Scientist: The target is a structural protein from Porphyromonas, possibly just one domain of it: MSTPRGIRNNNPGNLRVSHANNWRGKLTGSAKKDKAFEEFETLHYGYRALLILLRTYITRYNLRTLRQVLTRYAPPNENNTESYITSAYKLSGIPLGQYLNVNDKETLCKLAHAISHVENGVYVGTMNDVYTAWEMI

The starting design is a 65-residue minibinder: DENALDPEYDAAFDRAHAEFMAAARAAGFKDLEKYALDVESEAFPGPDGTIFLFDFRLTPIPPEQ

Predicted starting complex, target first:
């Protein structure tokens, strides 16, 4: 049985390895087995990293709509950003015209959970797992 | 589906974005949190790797009502 990479890695957003980001709870050294993607000790650390990234998009880059955030998250250099946006819209229920607020826990957690589904083919964990990760920021 | 972040794109975006925002501030833009950033990009092969072109625009966010 093949487990999706983001589930194996406790990395629901499939965040790639980055030397610029010292994510709390990421595996390093001999414990790390995936050379391209981050691996986290727990699912909650994986969601925490994803939520911080989404908040950074809003605060640093002024990306304030679902389209703007997801175009940055899944840019069109390899694939189908429009499909990603459509899927995330359907999965999250976030209106396409809604401006995202960095302090809107419910909306950003719904977005993170939808991203997990787009990345892994199924929702990773429950909304309570995402809420728990939010409180760890 | 592994559409997560591309490090080459990320680095290019960060450089272009920093340059754009510096120019916006130099041109007198204030209260940047009141704006949303519209981004369009193109990617094509170059002699030393992928070339990314970005078109950035600041759009005012309507006041909340």
């Amino acid at each position: 049985m093949s487990t999706p990479r983001g589930i194996r890695n406790n990395n629901p957003g499939n965040l790639r390895v980055s030397h610029a980001n010292n994510w709390r709870g990421k595996l390093t050294g001999s414990a790390k087995k995936d050379k391209a993607f981050e691996e986290f000790e727990t699912l909650h650390y994986g969601y925490r990293a994803l939520l911080i990234l989404l908040r950074t998009y809003i605060t640093r880059y002024n990306l304030r709509t679902l389209r703007q955030v997801l175009t940055r998250y899944a840019p069109p250099n390899e694939n189908n950003t429009e499909s990603y946006i459509t899927s995330a819209y359907k999965l999250s229920g976030i209106p396409l015209g809604q401006y995202l607020n960095v302090n809107d826990k419910e909306t950003l957690c719904k977005l993170a959970h939808a991203i997990s589904h787009v990345e892994n083919g199924v929702y990773v964990g429950t909304m309570n797992d995402v809420y728990t990760a939010w409180e760890m920021i | 589906d592994e559409n997560a972040l591309d490090p080459e794109y990320d680095a290019a975006f960060d450089r272009a974005h920093a340059e754009f925002m510096a120019a916006a501030r130099a041109a007198g833009f204030k209260d940047l949190e009141k704006y949303a950033l519209d981004v369009e990009s193109e990617a094509f092969p170059g002699p030393d790797g992928t070339i990314f072109l970005f078109d950035f625009r600041l759009t005012p966010i309507p006041p909340e009502q």

How does it sit?

Colleague: All structures and binding outcomes here are computer predictions, not measurements. The binder's opening loop lies against target Arg5, Arg16 and Phe37, and its helix covers target Tyr61, Arg72 and Pro75. Its first strand pairs backbone to backbone with target Asn62, while its tail rests on target Arg64 and Tyr99.

Scientist: The first candidate is Ala4Gly+Tyr9Phe. In the binder, loop residue Ala4 grazes target Asn14, Arg16 and Glu119, and helix residue Tyr9 rests on target Arg72 and Pro75. Does the pair disrupt association?

Colleague: No, predicted association is about the same, so the starting design remains the current lead. Gly4 brushes target Arg16, and Phe9 keeps both contacts and adds target Pro76. The ring alone seems sufficient in this setting.

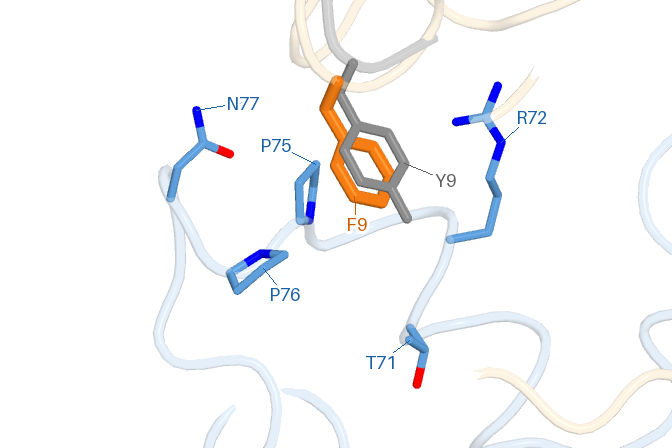
Tyr9Phe beside target Arg72, Pro75 and Pro76, with the old side chain gray, the new one orange and target residues blue. Each close-up shows one of several predicted models, with close polar atoms joined by dashes; the description keeps to bonds found in a majority of the models.

Scientist: Loop residue Asn3 touches target Tyr84, and its backbone hydrogen-bonds to target Glu119. Tyr9 lies on target Arg72 and Pro75. Judge Asn3Leu+Tyr9Leu: does binding drop?

Colleague: Yes, predicted binding drops, and no reliable pose emerges. Losing a polar loop residue or a flat aromatic ring could each be responsible.

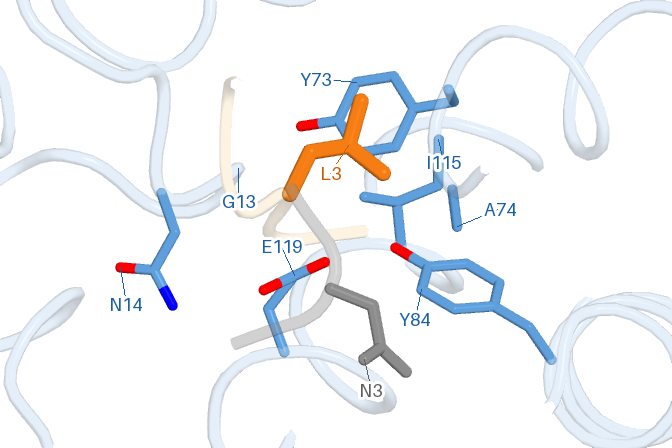
Asn3Leu near target Asn14, Tyr84 and Glu119.

Scientist: Loop residue Glu33 skims target Asn62 and Arg64, while Ile61 in the tail leans on target Arg64 and Tyr99. Up, down, or flat after Glu33Arg+Ile61Leu?

Colleague: Far down in the prediction, with the placement uncertain. Arginine may be repelled by target Arg64, or leucine may fit the tail contact poorly.

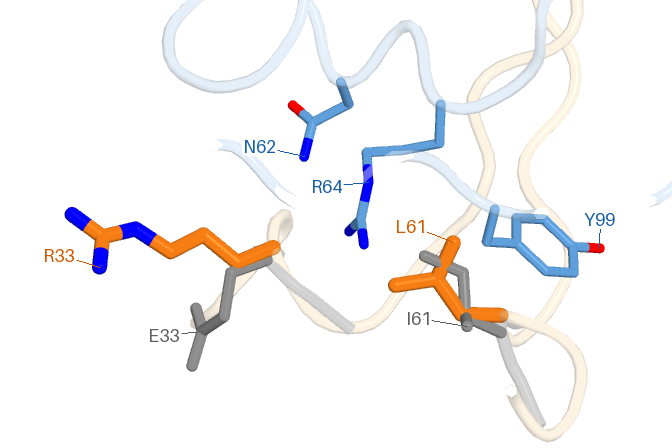
Glu33Arg+Ile61Leu with target Asn62, Arg64 and Tyr99.

Scientist: Asn3Ser+Ala4Gly shrinks two loop residues, the one against target Tyr84 and its neighbor grazing target Arg16. Does that disrupt association?

Colleague: No, predicted association improves, and this becomes the current lead. Ser3 touches target Asn14 and Phe37 and hydrogen-bonds to the former's backbone. Gly4 takes over the backbone bond to target Glu119, and Tyr9 gains a hydrogen bond to the backbone of target Thr71. A smaller, more flexible loop may settle more easily.

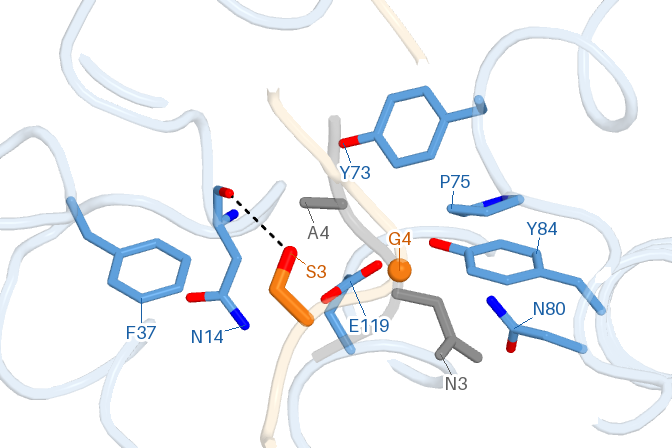
Asn3Ser+Ala4Gly among target Asn14, Phe37, Tyr84 and Glu119.

Scientist: Loop residue Leu5 now contacts target Leu15 and Tyr73, with a backbone bond to target Arg16. Ser41, on the first strand, meets target Pro76. Does binding drop with Leu5Glu+Ser41Ala?

Colleague: Yes, computed binding drops sharply. Without a dependable pose, the contacts don't explain why, and neither substitution can be blamed alone.

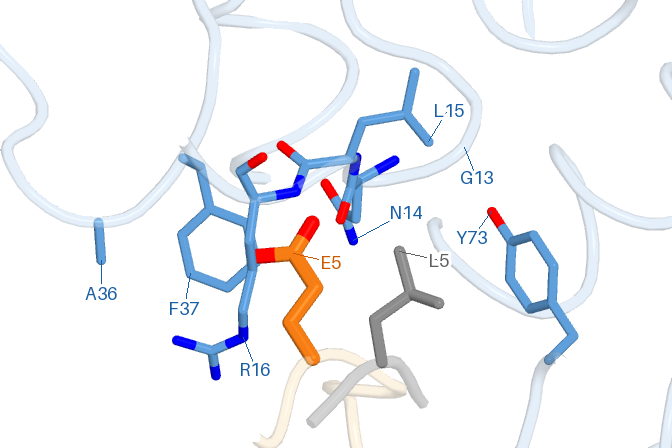
Leu5Glu near target Leu15, Arg16 and Tyr73.

Scientist: Loop residue Asp6 sits against target Pro75, and helix residue His17 against target Tyr61. Up, down, or flat after Asp6Gln+His17Phe?

Colleague: Steeply down, as modelled. The binder shifts: Phe17 still meets target Tyr61, but Gln6 only brushes target Arg16, Val17 and Ser18. The loop loses its bonds to target Asn14 and Glu119, which may outweigh new packing by the strands.

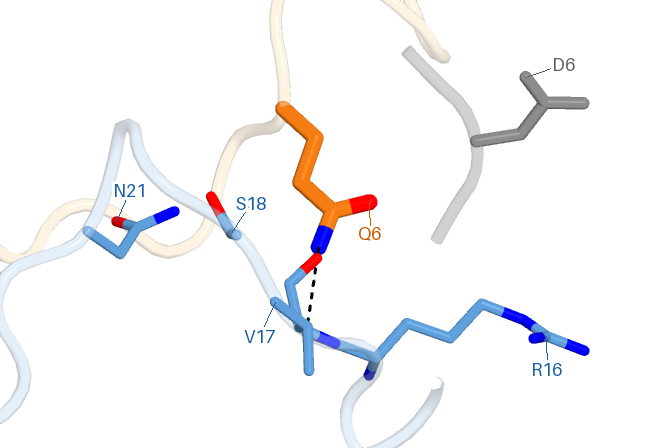
Asp6Gln with target Arg16, Val17 and Ser18.

Scientist: Helix residue Asp10 forms a salt bridge with target Arg72, and Ser41 touches target Pro76. Does Asp10Ser+Ser41Ala disrupt association?

Colleague: No, association is predicted to strengthen, and both substitutions join the current lead. Ser10 hydrogen-bonds to target Arg72, and Ala41 stays on target Pro76. His17 gains a bond to the backbone of target Tyr61, and the Glu33 backbone gains one to target Arg64, though the opening loop sheds some contacts. A methyl group plausibly suits the proline ring, but either substitution could supply the gain.

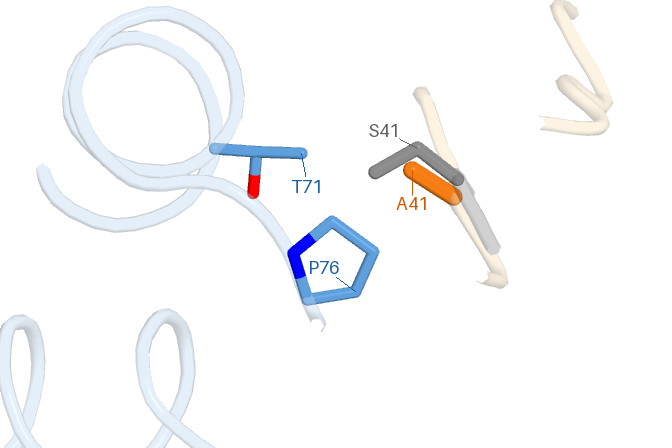
Ser41Ala beside target Thr71 and Pro76.

Scientist: Pro7 starts the helix against target Arg16, and strand residue Val39 rests on target Thr71. Judge Pro7Ile+Val39Asn: does binding drop?

Colleague: Yes, predicted binding falls a long way, leaving no trustworthy pose. Proline's rigidity may position the helix, and polar asparagine is generally less suited to a strand than valine.

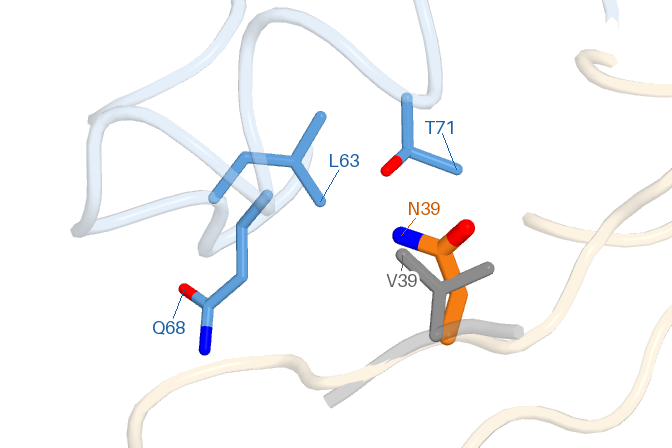
Val39Asn near target Leu63, Gln68 and Thr71.

Scientist: Pro7Val+Leu37Ile replaces that same proline and the strand leucine that pairs with target Asn62 and touches target Leu63. Up, down, or flat?

Colleague: Far down in predicted binding, with the pose unresolved. Losing proline is again a suspect, although isoleucine branches closer to the backbone and might crowd the strand pairing.

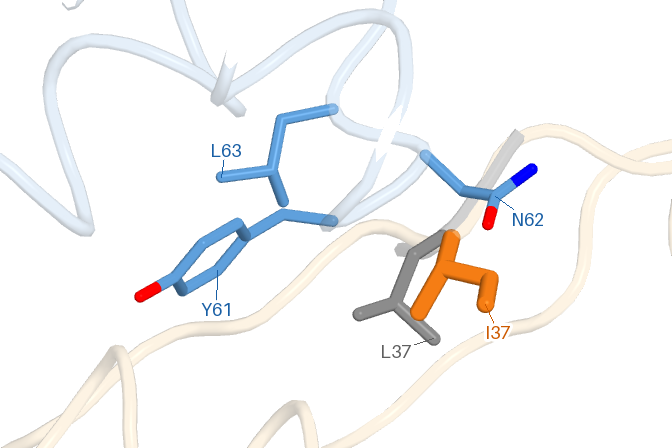
Leu37Ile with target Tyr61, Asn62 and Leu63.

Scientist: On the first strand, Ala36 meets target Arg64 and Ala41 meets target Pro76. Does Ala36Arg+Ala41Lys disrupt association?

Colleague: Yes, modelled association suffers badly, and the binder has no clear placement. Long, positive side chains may not fit where methyl groups sat, especially beside target Arg64.

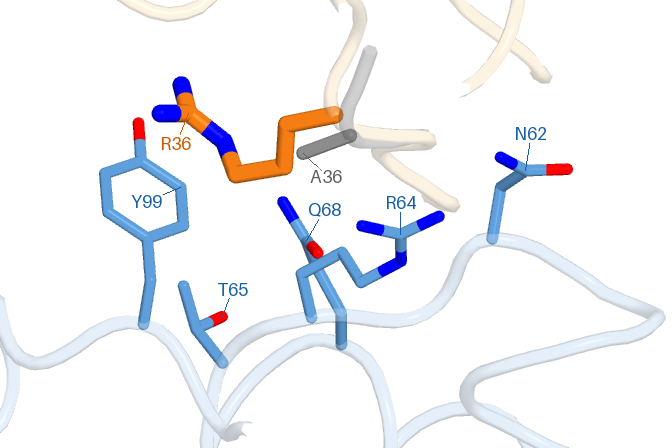
Ala36Arg near target Arg64, Gln68 and Tyr99.

Scientist: Tyr9 now bonds to the backbone of target Thr71 and lies along target Ala74, Pro75 and Pro76. Ala36 touches target Arg64. Does binding drop with Tyr9Phe+Ala36Ser?

Colleague: Yes, the predicted drop is large. Phe9 contacts target Arg72 and Pro75 but loses the hydrogen bond. Ser36 adds a bond to target Gln68, while Gly4 and His17 lose theirs to target Glu119 and Tyr61. Phenylalanine was tolerated before Tyr9 made its bond, so the hydroxyl may matter now, though Ser36 could also contribute.

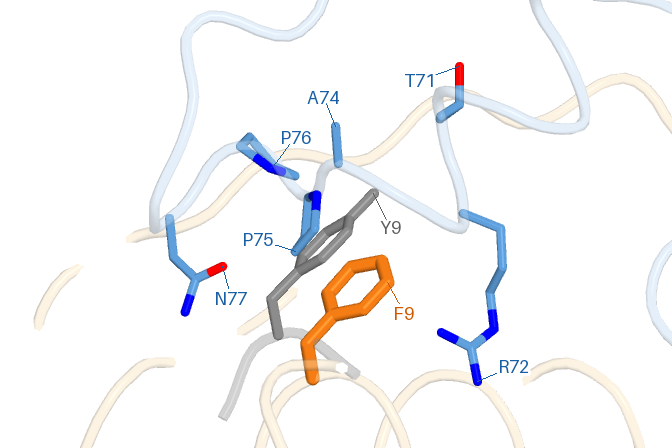
Tyr9Phe among target Thr71, Arg72, Pro75 and Pro76.

Scientist: Leu37 lies against target Asn62 and Leu63, and its strand neighbor Asp38 hydrogen-bonds to target Gln68. Up, down, or flat after Leu37Ala+Asp38Gly?

Colleague: Sharply down, as computed. Ala37 keeps the backbone pairing but no longer reaches target Leu63, and Gly38 hardly meets target Gln68. The backbone bonds from binder Glu33 and Tyr35 also vanish. Less nonpolar bulk and a floppier strand probably loosen this edge.

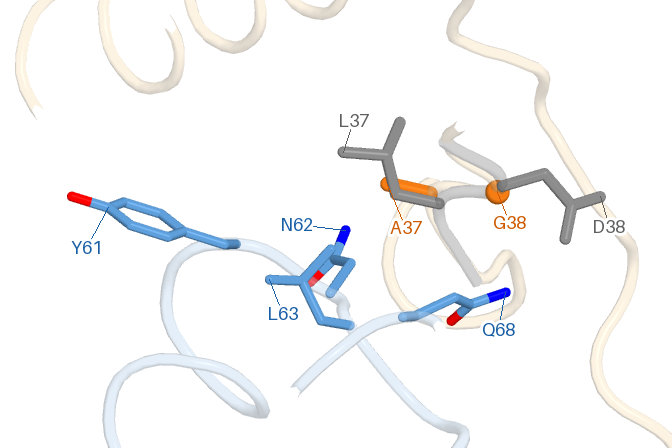
Leu37Ala+Asp38Gly with target Asn62, Leu63 and Gln68.

Scientist: Helix residue Phe13 nestles among target Tyr61, Leu63 and Arg72, and Val39 touches target Thr71. Does Phe13Met+Val39Thr disrupt association?

Colleague: Yes, severely in the prediction, and no convincing pose appears. Flexible methionine may not replace the broad ring, and threonine adds polarity where valine packed.

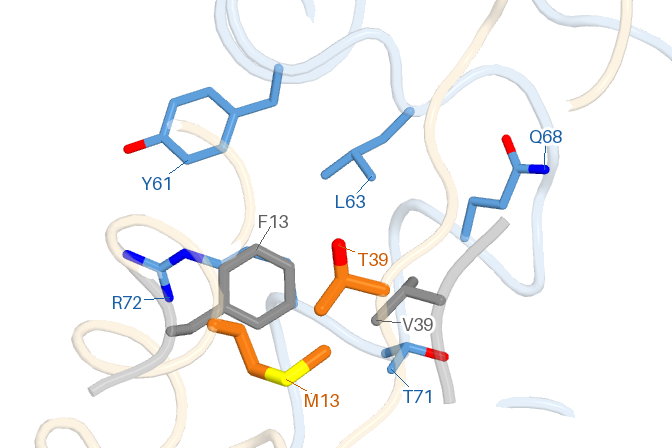
Phe13Met+Val39Thr near target Tyr61, Leu63, Thr71 and Arg72.

Scientist: Leu5 touches target Tyr73 and bonds through its backbone to target Arg16. His17 rests on target Tyr61 and bonds to that residue's backbone. Judge Leu5Glu+His17Phe: does binding drop?

Colleague: No, predicted binding climbs, making this the current lead. Glu5 forms a salt bridge with target Arg72, hydrogen-bonds to target Tyr57 and touches target Leu53, while Phe17 stays on target Tyr61. Asp1 gains a salt bridge to target Arg5, Gly4 pairs with the backbone of target Arg16, and Asp14 loses its bridge to target Arg72.

Both substitutions appeared earlier in candidates that fared much worse, so context matters. Perhaps removing Asp10 freed target Arg72 for Glu5, but nothing isolates that effect.

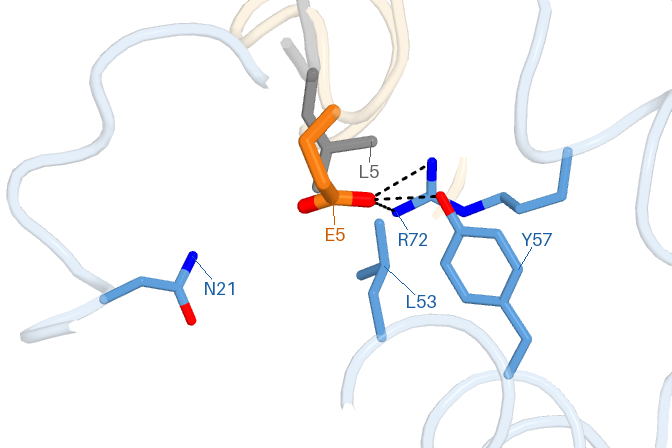
Leu5Glu with target Leu53, Tyr57 and Arg72.

Scientist: Asp6 now sits near the like charge of target Glu78, and Asp55, on the second strand, has no lasting target contact. Up, down, or flat after Asp6Gln+Asp55Glu?

Colleague: Far down in the prediction, with no settled pose. Removing a repulsion should help, so the contacts don't explain this. Both candidates carrying Gln6 fare badly, which suggests that aspartate may support the loop's shape or the start of the helix.

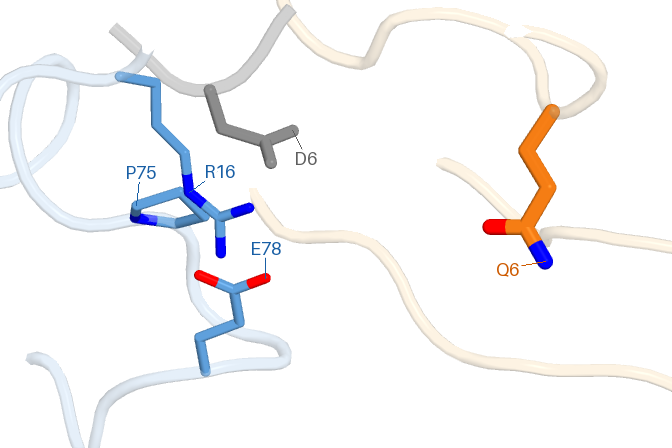
Asp6Gln near target Arg16, Pro75 and Glu78.

Scientist: Neither Phe20 on the binder's helix nor Leu53 on its second strand consistently touches the target. Does Phe20Tyr+Leu53Arg disrupt association?

Colleague: No, predicted association is essentially unaffected, and the current lead stays. The new side chains also make no steady contact, which probably explains it.

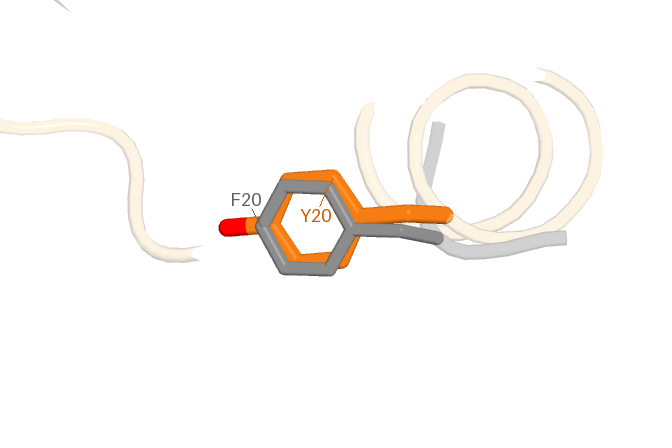
Phe20Tyr, with no target residue close enough to be drawn.

Scientist: Which design comes out best overall?

Colleague: The one carrying Asn3Ser+Ala4Gly+Leu5Glu+Asp10Ser+His17Phe+Ser41Ala. It is predicted to bind far better than the start, with a confidently modelled interface: DESGEDPEYSAAFDRAFAEFMAAARAAGFKDLEKYALDVEAEAFPGPDGTIFLFDFRLTPIPPEQ

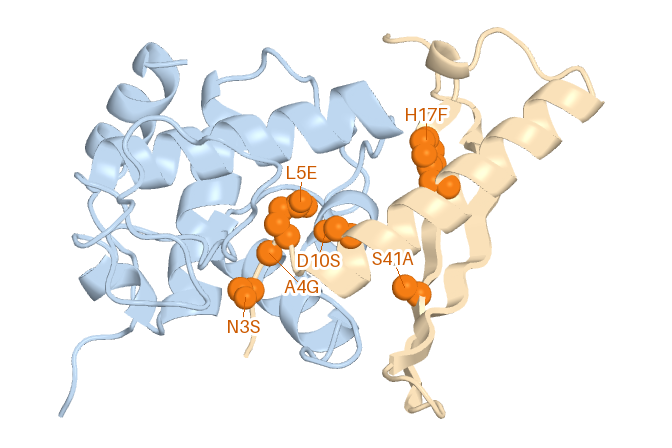
The final complex, with the target pale blue, the binder pale orange and side chains that differ from the start as orange spheres.

Scientist: What does this target want from a binder?

Colleague: The substitutions come in pairs, so single-position preferences are inferences. The predictions favor an aromatic helix face, with Tyr9 reaching target Thr71, Pro75 and Pro76, and Phe13 and Phe17 against target Tyr61. They favor a small, flexible Ser3 and Gly4 near target Asn14 and Arg16, and acidic Glu5 together with neutral Ser10 at target Arg72.

Along the strand, they favor backbone pairing with target Asn62 and nonpolar side chains of matching size: Leu37 on target Leu63, Val39 on target Thr71, and alanines at 36 and 41 against target Arg64 and Pro76.

They argue against replacing binder Asp6 or Pro7, removing the rings at 9 and 13, trimming the strand at 37 and 38, or placing long positive side chains near target Arg64.